Designing a nanobody against a DUF465 domain-containing protein

The helical surface of this DUF465 domain-containing protein, from an Acidobacteriota bacterium, mixes small hydrophobic patches with amides and charges of both signs. A nanobody must cover the patches while leaving the polar groups with suitable partners. All structures and binding effects here are computed, and only experiments could confirm them.

Target sequence: MVPFRPGTPHQHCQADTARQGGGMATETQQLKNHLLQTDHGFRQLVEQHQELDTRLQVLAHQNYLSEMEQTEEVTLKKQKLQLKDQIQGILRRHRDPQTA

Starting nanobody: QVQLVESGGGLVQAGASLRLSCAASGSFFGLIILPKGWYRQAPGKQRELVAAIDTVLDEINYADSVKGRFTISRDRAKNMVYLQMNSLKPEDTAVYYCNFEILRRGRFQDSWGQGTQVTVSS

Backbone model:
């Protein structure tokens, strides 16, 4: 039960200081956790990313990769990167829309 | 089910180092395993976050009291998380717990280890 200082209107200095305090969970981490609980599409992206990572771990532990396995490894790494880009894009848009 | 096992605690003198390990064990089929970090609870105090890791975002954060002394890391292939604790102080004395979040098809569970005692004498 770590108290967060929510963004409710208060005395000016206290709210700003609490937000800049570098808490244990970043605003982005809190948003990610919220979307994992509430957004099925976001959860699917994270699940898919983890599934690819697990498959890549299996390949990484082998001493030899066949040509088919080498091709699979490259394909999975590209797909994993695409999923990570999608996850990060969703988080950026939700955190601060149009912050370019 | 997934269980977390902490190890590496002990009694050391101030200034010493310890390395804590947290291993996730059990059935991993169909799970998303999200390491979250390390917490500690000193006698008479509330549990506090020590070091947080986010493996989806590639982010690491530390409590102010341990910045520069503690380092969190992981081994992805073994589902292990580590806490390197350097320059230990008596105020670091606590039971240290690792925390993972486990996702299974829409189910979100916090998983905690049983804890490992760290005692730092002056």
């Amino acid at each position: 039960m770590v108290p967060f200082r929510p963004g409710t209107p208060h005395q000016h200095c206290q709210a700003d200081t609490a937000r800049q305090g570098g808490g244990m969970a970043t605003e982005t981490q809190q948003l990610k956790n919220h979307l994992l609980q509430t957004d099925h599409g976001f959860r699917q992206l994270v699940e898919q990313h983890q599934e690819l990572d697990t498959r890549l771990q299996v390949l990484a532990h082998q001493n030899y990769l066949s040509e088919m396995e080498q091709t699979e490894e490259v394909t999975l790494k590209k797909q994993k990167l695409q999923l990570k880009d999608q996850i990060q894009g969703i988080l950026r848009r939700h955190r601060d829309p149009q912050t370019a | 089910q997934v269980q977390l096992v902490e190890s590496g605690g002990g009694l050391v003198q101030a200034g010493a180092s310890l390395r804590l390990s947290c291993a996730a064990s059990g059935s991993f089929f169909g799970l998303i395993i999200l390491p979250k970090g390390w917490y500690r609870q000193a006698p008479g105090k509330q549990r506090e976050l020590v070091a947080a890791i986010d493996t989806v975002l590639d982010e690491i954060n530390y409590a102010d009291s341990v910045k520069g002394r503690f380092t969190i890391s992981r081994d992805r292939a073994k589902n292990m998380v580590y806490l390197q604790m350097n320059s230990l102080k008596p105020e670091d004395t606590a039971v240290y717990y690792c925390n993972f979040e486990i996702l299974r098809r829409g189910r979100f569970q916090d998983s905690w280890g049983q804890g490992t005692q760290v005692t730092v004498s002056s």

Numbering is sequential along each chain, not by an antibody scheme. Every substitution is in the binder and is made on the reference, the best design so far.

1. G106Q + F108Y leaves predicted binding about unchanged. In CDR3, Gln106 only grazes target Arg43, as glycine does, and Tyr108 keeps phenylalanine's contact with target Gln37. The new polar groups find no evident partners, and the starting design remains the reference.

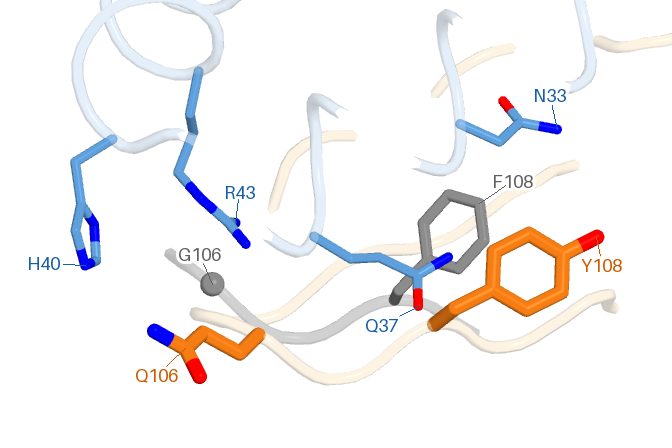
G106Q + F108Y near target Asn33, Gln37, His40 and Arg43, with old side chains gray, new ones orange and target residues blue. Each close-up shows one of several predicted models, with close polar atoms joined by dashes; the text counts only contacts that most of the models share.

2. D54N + N61Y is predicted to weaken binding greatly. In the reference's CDR2, Asp54 forms a salt bridge with target Lys32, while Asn61 lies loosely by target Thr26 and Gln29. Removing the charge or adding the bulky ring could be responsible, but the variant has no reliable pose to inspect.

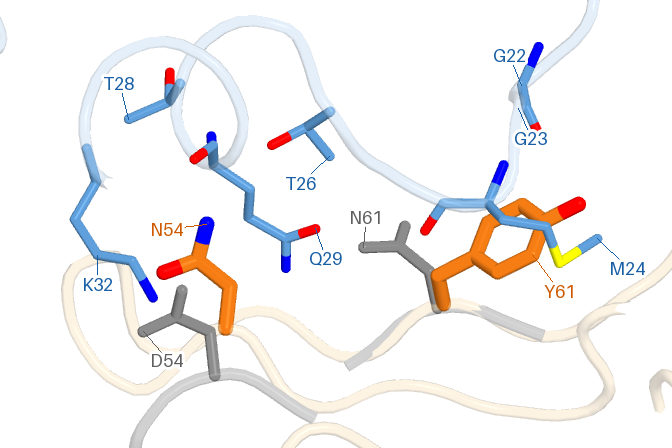
D54N + N61Y laid onto the reference pose, near target Thr26, Gln29 and Lys32.

3. L57D + D58Q comes out behind in the prediction. It removes the Leu57 side chain that rests against target Thr28 and Gln29, and the Asp58 charge that pairs with target Lys84. Moving the acid one place along CDR2 apparently does not compensate, though this pose is also too uncertain to read.

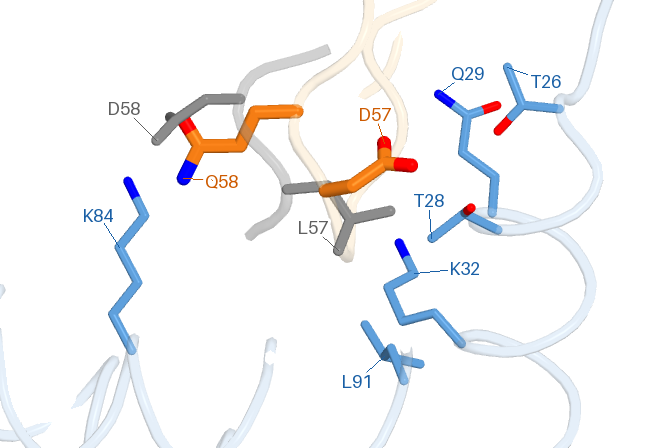
L57D + D58Q laid onto the reference pose, near target Thr28, Gln29 and Lys84.

4. P35V + V56I is predicted to strengthen binding greatly and becomes the reference. In CDR1, Pro35 has no steady contact, whereas Val35 meets target Met24. In CDR2, Val56 lies against target Lys32 and Ile87; the longer Ile56 keeps Ile87 and reaches target Val46 and His49. The pose shifts, bringing binder Leu34 onto target Leu36 and binder Ala52 onto Met24. Broader hydrophobic burial is a plausible cause, though the two substitutions cannot be credited separately.

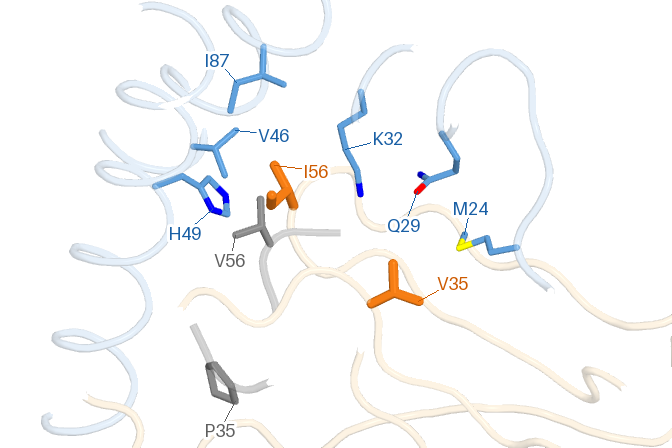
P35V + V56I with target Met24, Lys32, Val46, His49 and Ile87.

5. L34I + F108N is predicted to be very damaging. Ile34 keeps leucine's contact with target Leu36, but Asn108 only brushes target Asn33 and Gln37, where phenylalanine covers both along with Leu36. The contacts with target Met24 also go as the pose shifts. A small amide may be poor cover for this patch.

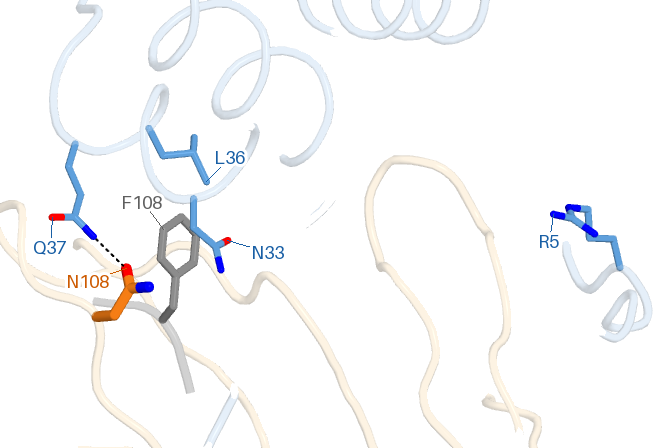
F108N beside target Asn33, Leu36 and Gln37.

6. I32T + F108V is predicted to be tolerated, and the reference stands. In CDR1, Thr32 retains target Gln50 but gives up isoleucine's contacts with target Val46 and Glu47. Val108 covers the same target residues as phenylalanine and adds a backbone hydrogen bond to Gln37, so this patch seems not to need a ring. Gains and losses may cancel.

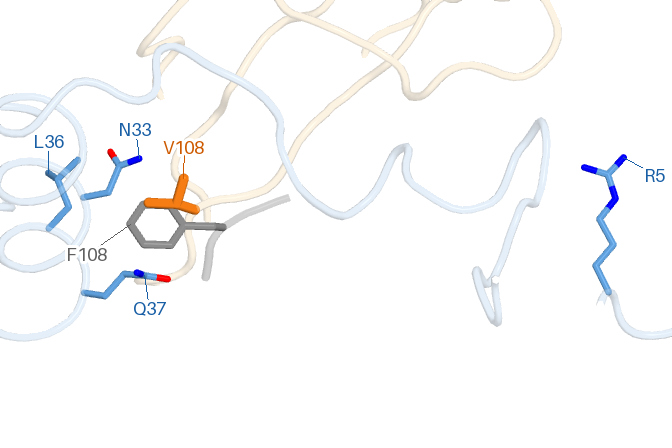
F108V beside target Asn33, Leu36 and Gln37.

7. I56H + E101K falls far behind in the prediction. His56 hydrogen bonds to target Lys32, Gln50 and His49, but loses isoleucine's contact with target Ile87. In CDR3, Glu101 skims target Gly22 and Lys101 merely skims target Pro9. The Met24 contacts disappear too. The new hydrogen bonds may not repay the loss of hydrophobic burial, although the charge reversal could also contribute.

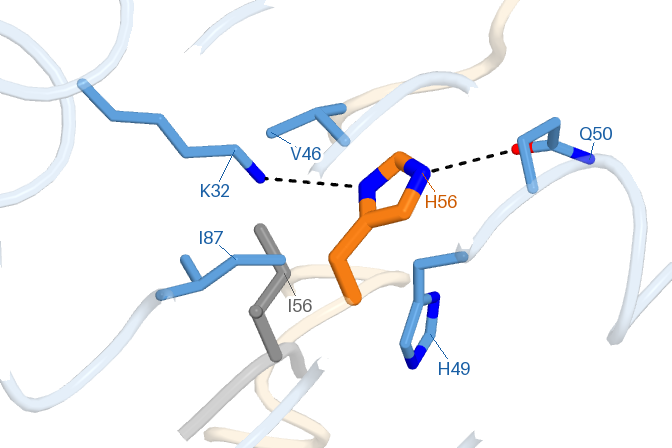
I56H among target Lys32, Val46, His49, Gln50 and Ile87.

8. E101N + F108V comes out ahead in the prediction and becomes the reference. Asn101 trades glutamate's faint contact with target Gly22 for a hydrogen bond to target Asn33, a natural pairing of amides. Val108 again keeps phenylalanine's contacts and bonds through the backbone to target Gln37. In the shifted pose, binder Val35 moves from target Met24 to Gln29, binder Asn61 settles against target Thr26, and binder Leu103 reaches target Arg43. Round 6 had a different partner substitution, so it does not establish which change matters here.

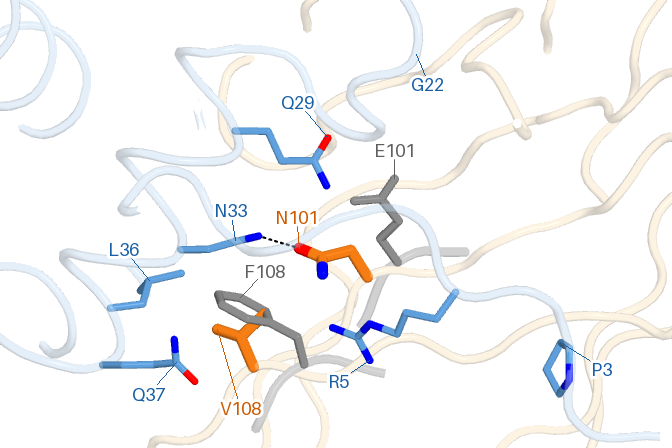
E101N + F108V with target Gly22, Asn33, Leu36 and Gln37.

9. I32V + G106L is predicted to weaken binding sharply. The shorter Val32 keeps target Gln50 but loses Glu47. Leu106 presses against target Arg43, which glycine only approaches, and binder Asn101 loses its hydrogen bond to target Asn33. Less reach in CDR1 or more bulk in CDR3 may explain the displacement.

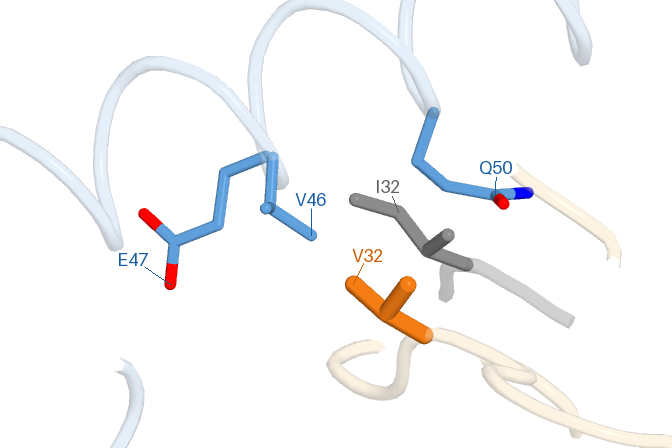
I32V beside target Val46, Glu47 and Gln50.

10. I102L + G106A makes little difference to predicted binding and is not kept. Neither residue at binder position 102 steadily touches the target. Ala106 makes firmer contact with target Arg43 than glycine does, while binder Leu103 loses that contact, which looks like an even exchange.

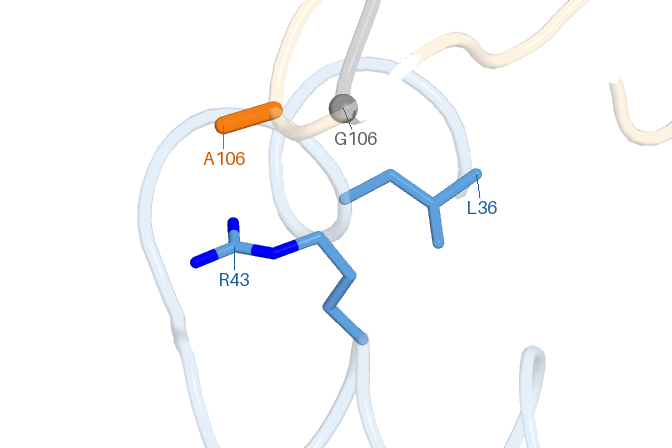
G106A near target Leu36 and Arg43.

11. With L57M + L103F, predicted binding weakens greatly. Leu57, by now against target Gln88 and Leu91, gives way to a methionine that contacts target Lys84, Ile87 and Gln88. Phe103 keeps leucine's partners, target Leu36 and Arg43. The shifted pose breaks binder Asp58's salt bridge to Lys84 and binder Asn101's hydrogen bond to target Asn33, suggesting that the new shapes fit at the expense of polar pairs.

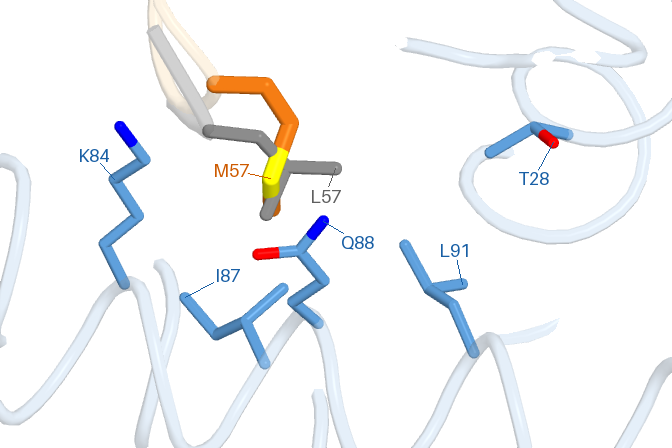
L57M with target Lys84, Ile87, Gln88 and Leu91.

12. V35A + I56L is predicted to weaken binding. Ala35 scarcely reaches target Gln29, which valine rests against. Leu56 keeps isoleucine's contacts with target Val46 and His49 and adds Lys32 and Ile87. These additions do not rescue the pair, perhaps because alanine leaves a gap or leucine's different branching fits less well.

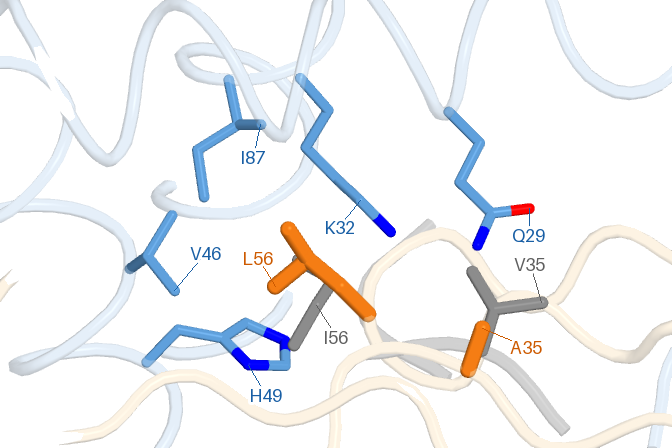
V35A + I56L with target Gln29, Lys32, Val46, His49 and Ile87.

13. F29S + Q109G comes out level in the prediction, leaving the reference in place. Neither position, in CDR1 and CDR3 respectively, steadily contacts the target before or after, which probably explains the tolerance. Binder Asn101 gains a hydrogen bond to target Gln29 without evident benefit.

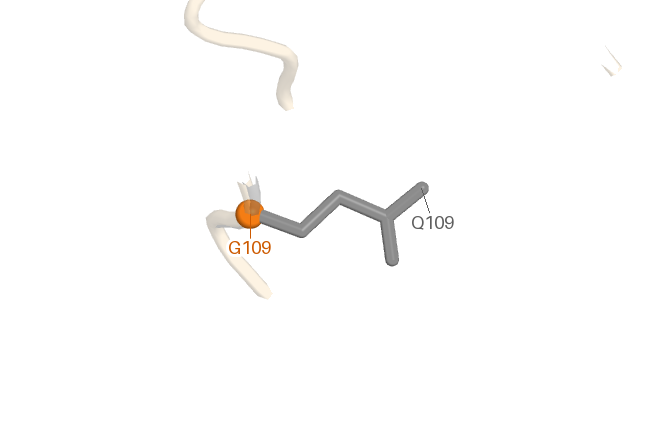
Q109G, with no target residue close enough to be drawn.

14. L103E + G106R is predicted to be severely damaging. Glu103 keeps target Leu36 and replaces leucine's packing against target Arg43 with a salt bridge. Arg106, unlike glycine, makes a backbone hydrogen bond to target Gln37, but brings its positive charge close to Arg43. Repulsion there, or the cost of placing a carboxylate against Leu36, may outweigh the new bonds.

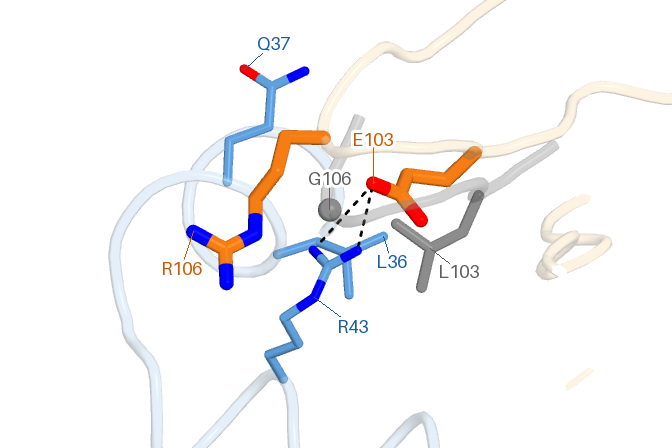
L103E + G106R with target Leu36, Gln37 and Arg43.

15. I32T + N101Q comes out behind in the prediction. Thr32 again keeps target Gln50 and loses Glu47, while Gln101 preserves the hydrogen bond to target Asn33. The pose shifts, separating binder Val35 from target Gln29 and binder Asn61 from target Thr26. Since I32T was part of a tolerated pair in round 6, the longer amide is a suspect, though the background differs.

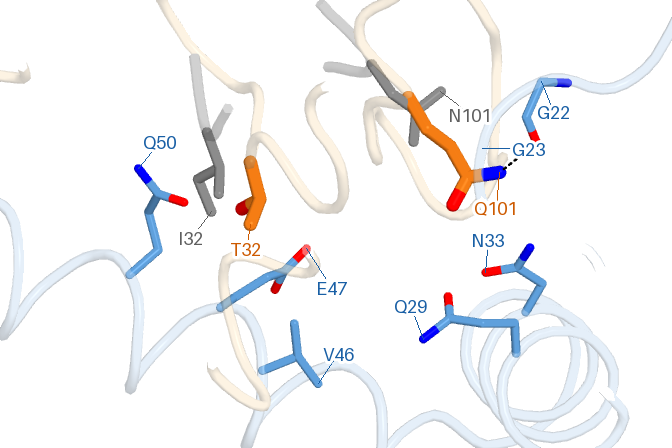
I32T + N101Q with target Gln29, Asn33, Glu47 and Gln50.

16. D54Q + V108S is predicted to weaken binding drastically. Asp54's salt bridge to target Lys32 disappears, as does Val108's hold on target Asn33, Leu36 and Gln37. The nanobody adopts a different pose, with Gln54 faintly touching target Thr75 and Gln79, and Ser108 target Arg55 and Glu72. As in rounds 2 and 5, losing the acid or the nonpolar side chain may remove an anchor.

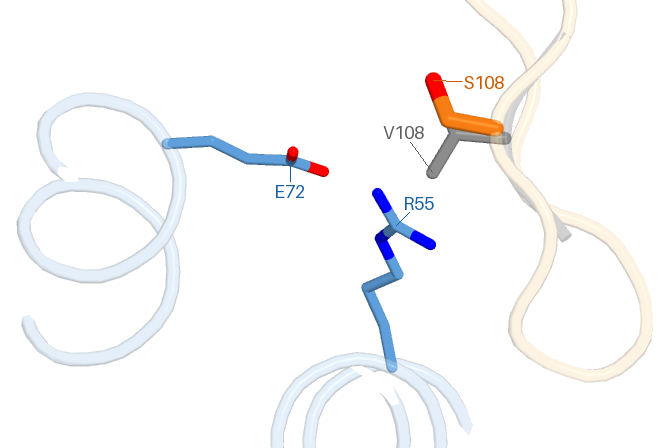
V108S near target Arg55 and Glu72, with the old binder laid onto the new pose.

17. I32Y + N101L ends up far behind in the prediction. Tyr32 retains isoleucine's contacts with target Glu47 and Gln50, but Leu101 cannot make asparagine's hydrogen bond to target Asn33. Binder Val35 leaves target Gln29 and binder Leu57 leaves target Leu91. A new salt bridge from binder Asp110 to target Arg19 apparently fails to offset these losses.

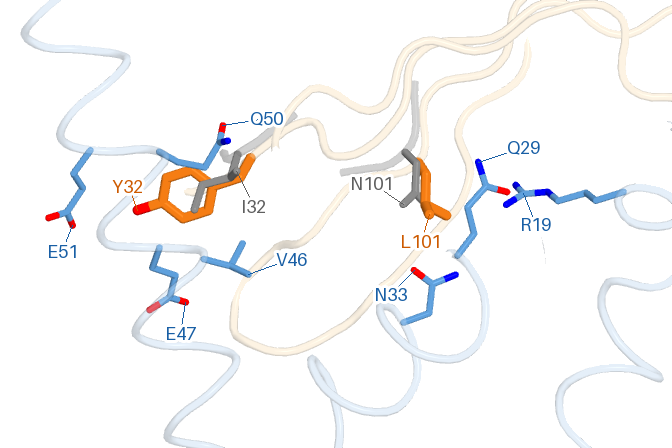
I32Y + N101L with target Arg19, Asn33, Glu47 and Gln50.

The best design overall is that of round 8, carrying P35V + V56I + E101N + F108V. It is predicted to bind far better than the start, and its interface is modelled with confidence.

Final nanobody: QVQLVESGGGLVQAGASLRLSCAASGSFFGLIILVKGWYRQAPGKQRELVAAIDTILDEINYADSVKGRFTISRDRAKNMVYLQMNSLKPEDTAVYYCNFNILRRGRVQDSWGQGTQVTVSS

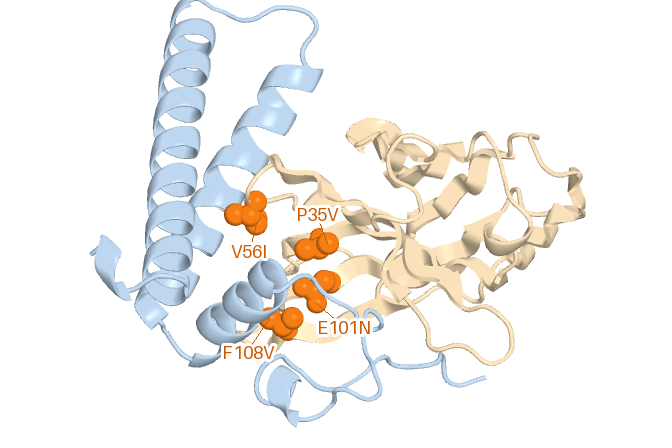
The final complex, with the target pale blue, the binder pale orange and side chains that differ from the start as orange spheres.

The predictions favor branched, nonpolar binder side chains along the target's helices: Ile56 at Val46 and His49, Val35 at Gln29, Ile32 at Glu47 and Gln50, Leu57 at Gln88 and Leu91, and Leu34, Leu103 and Val108 around Leu36. Binder position 108 also accommodates an aromatic ring.

Around these, they favor matched polar groups: binder Asp54 and Asp58 opposite target Lys32 and Lys84, and the short amide of binder Asn101 opposite target Asn33. Framework Arg76 also pairs with target Asp53, though it is never varied.

Because substitutions come in pairs, the cautions are inferences. The predictions disfavor neutralizing either CDR2 aspartate, putting small polar residues at binder position 108, placing histidine at 56, and introducing leucine or arginine at 106, where glycine, alanine and glutamine appear acceptable. An added hydrogen bond or salt bridge seems to offer little when it displaces the surrounding fit.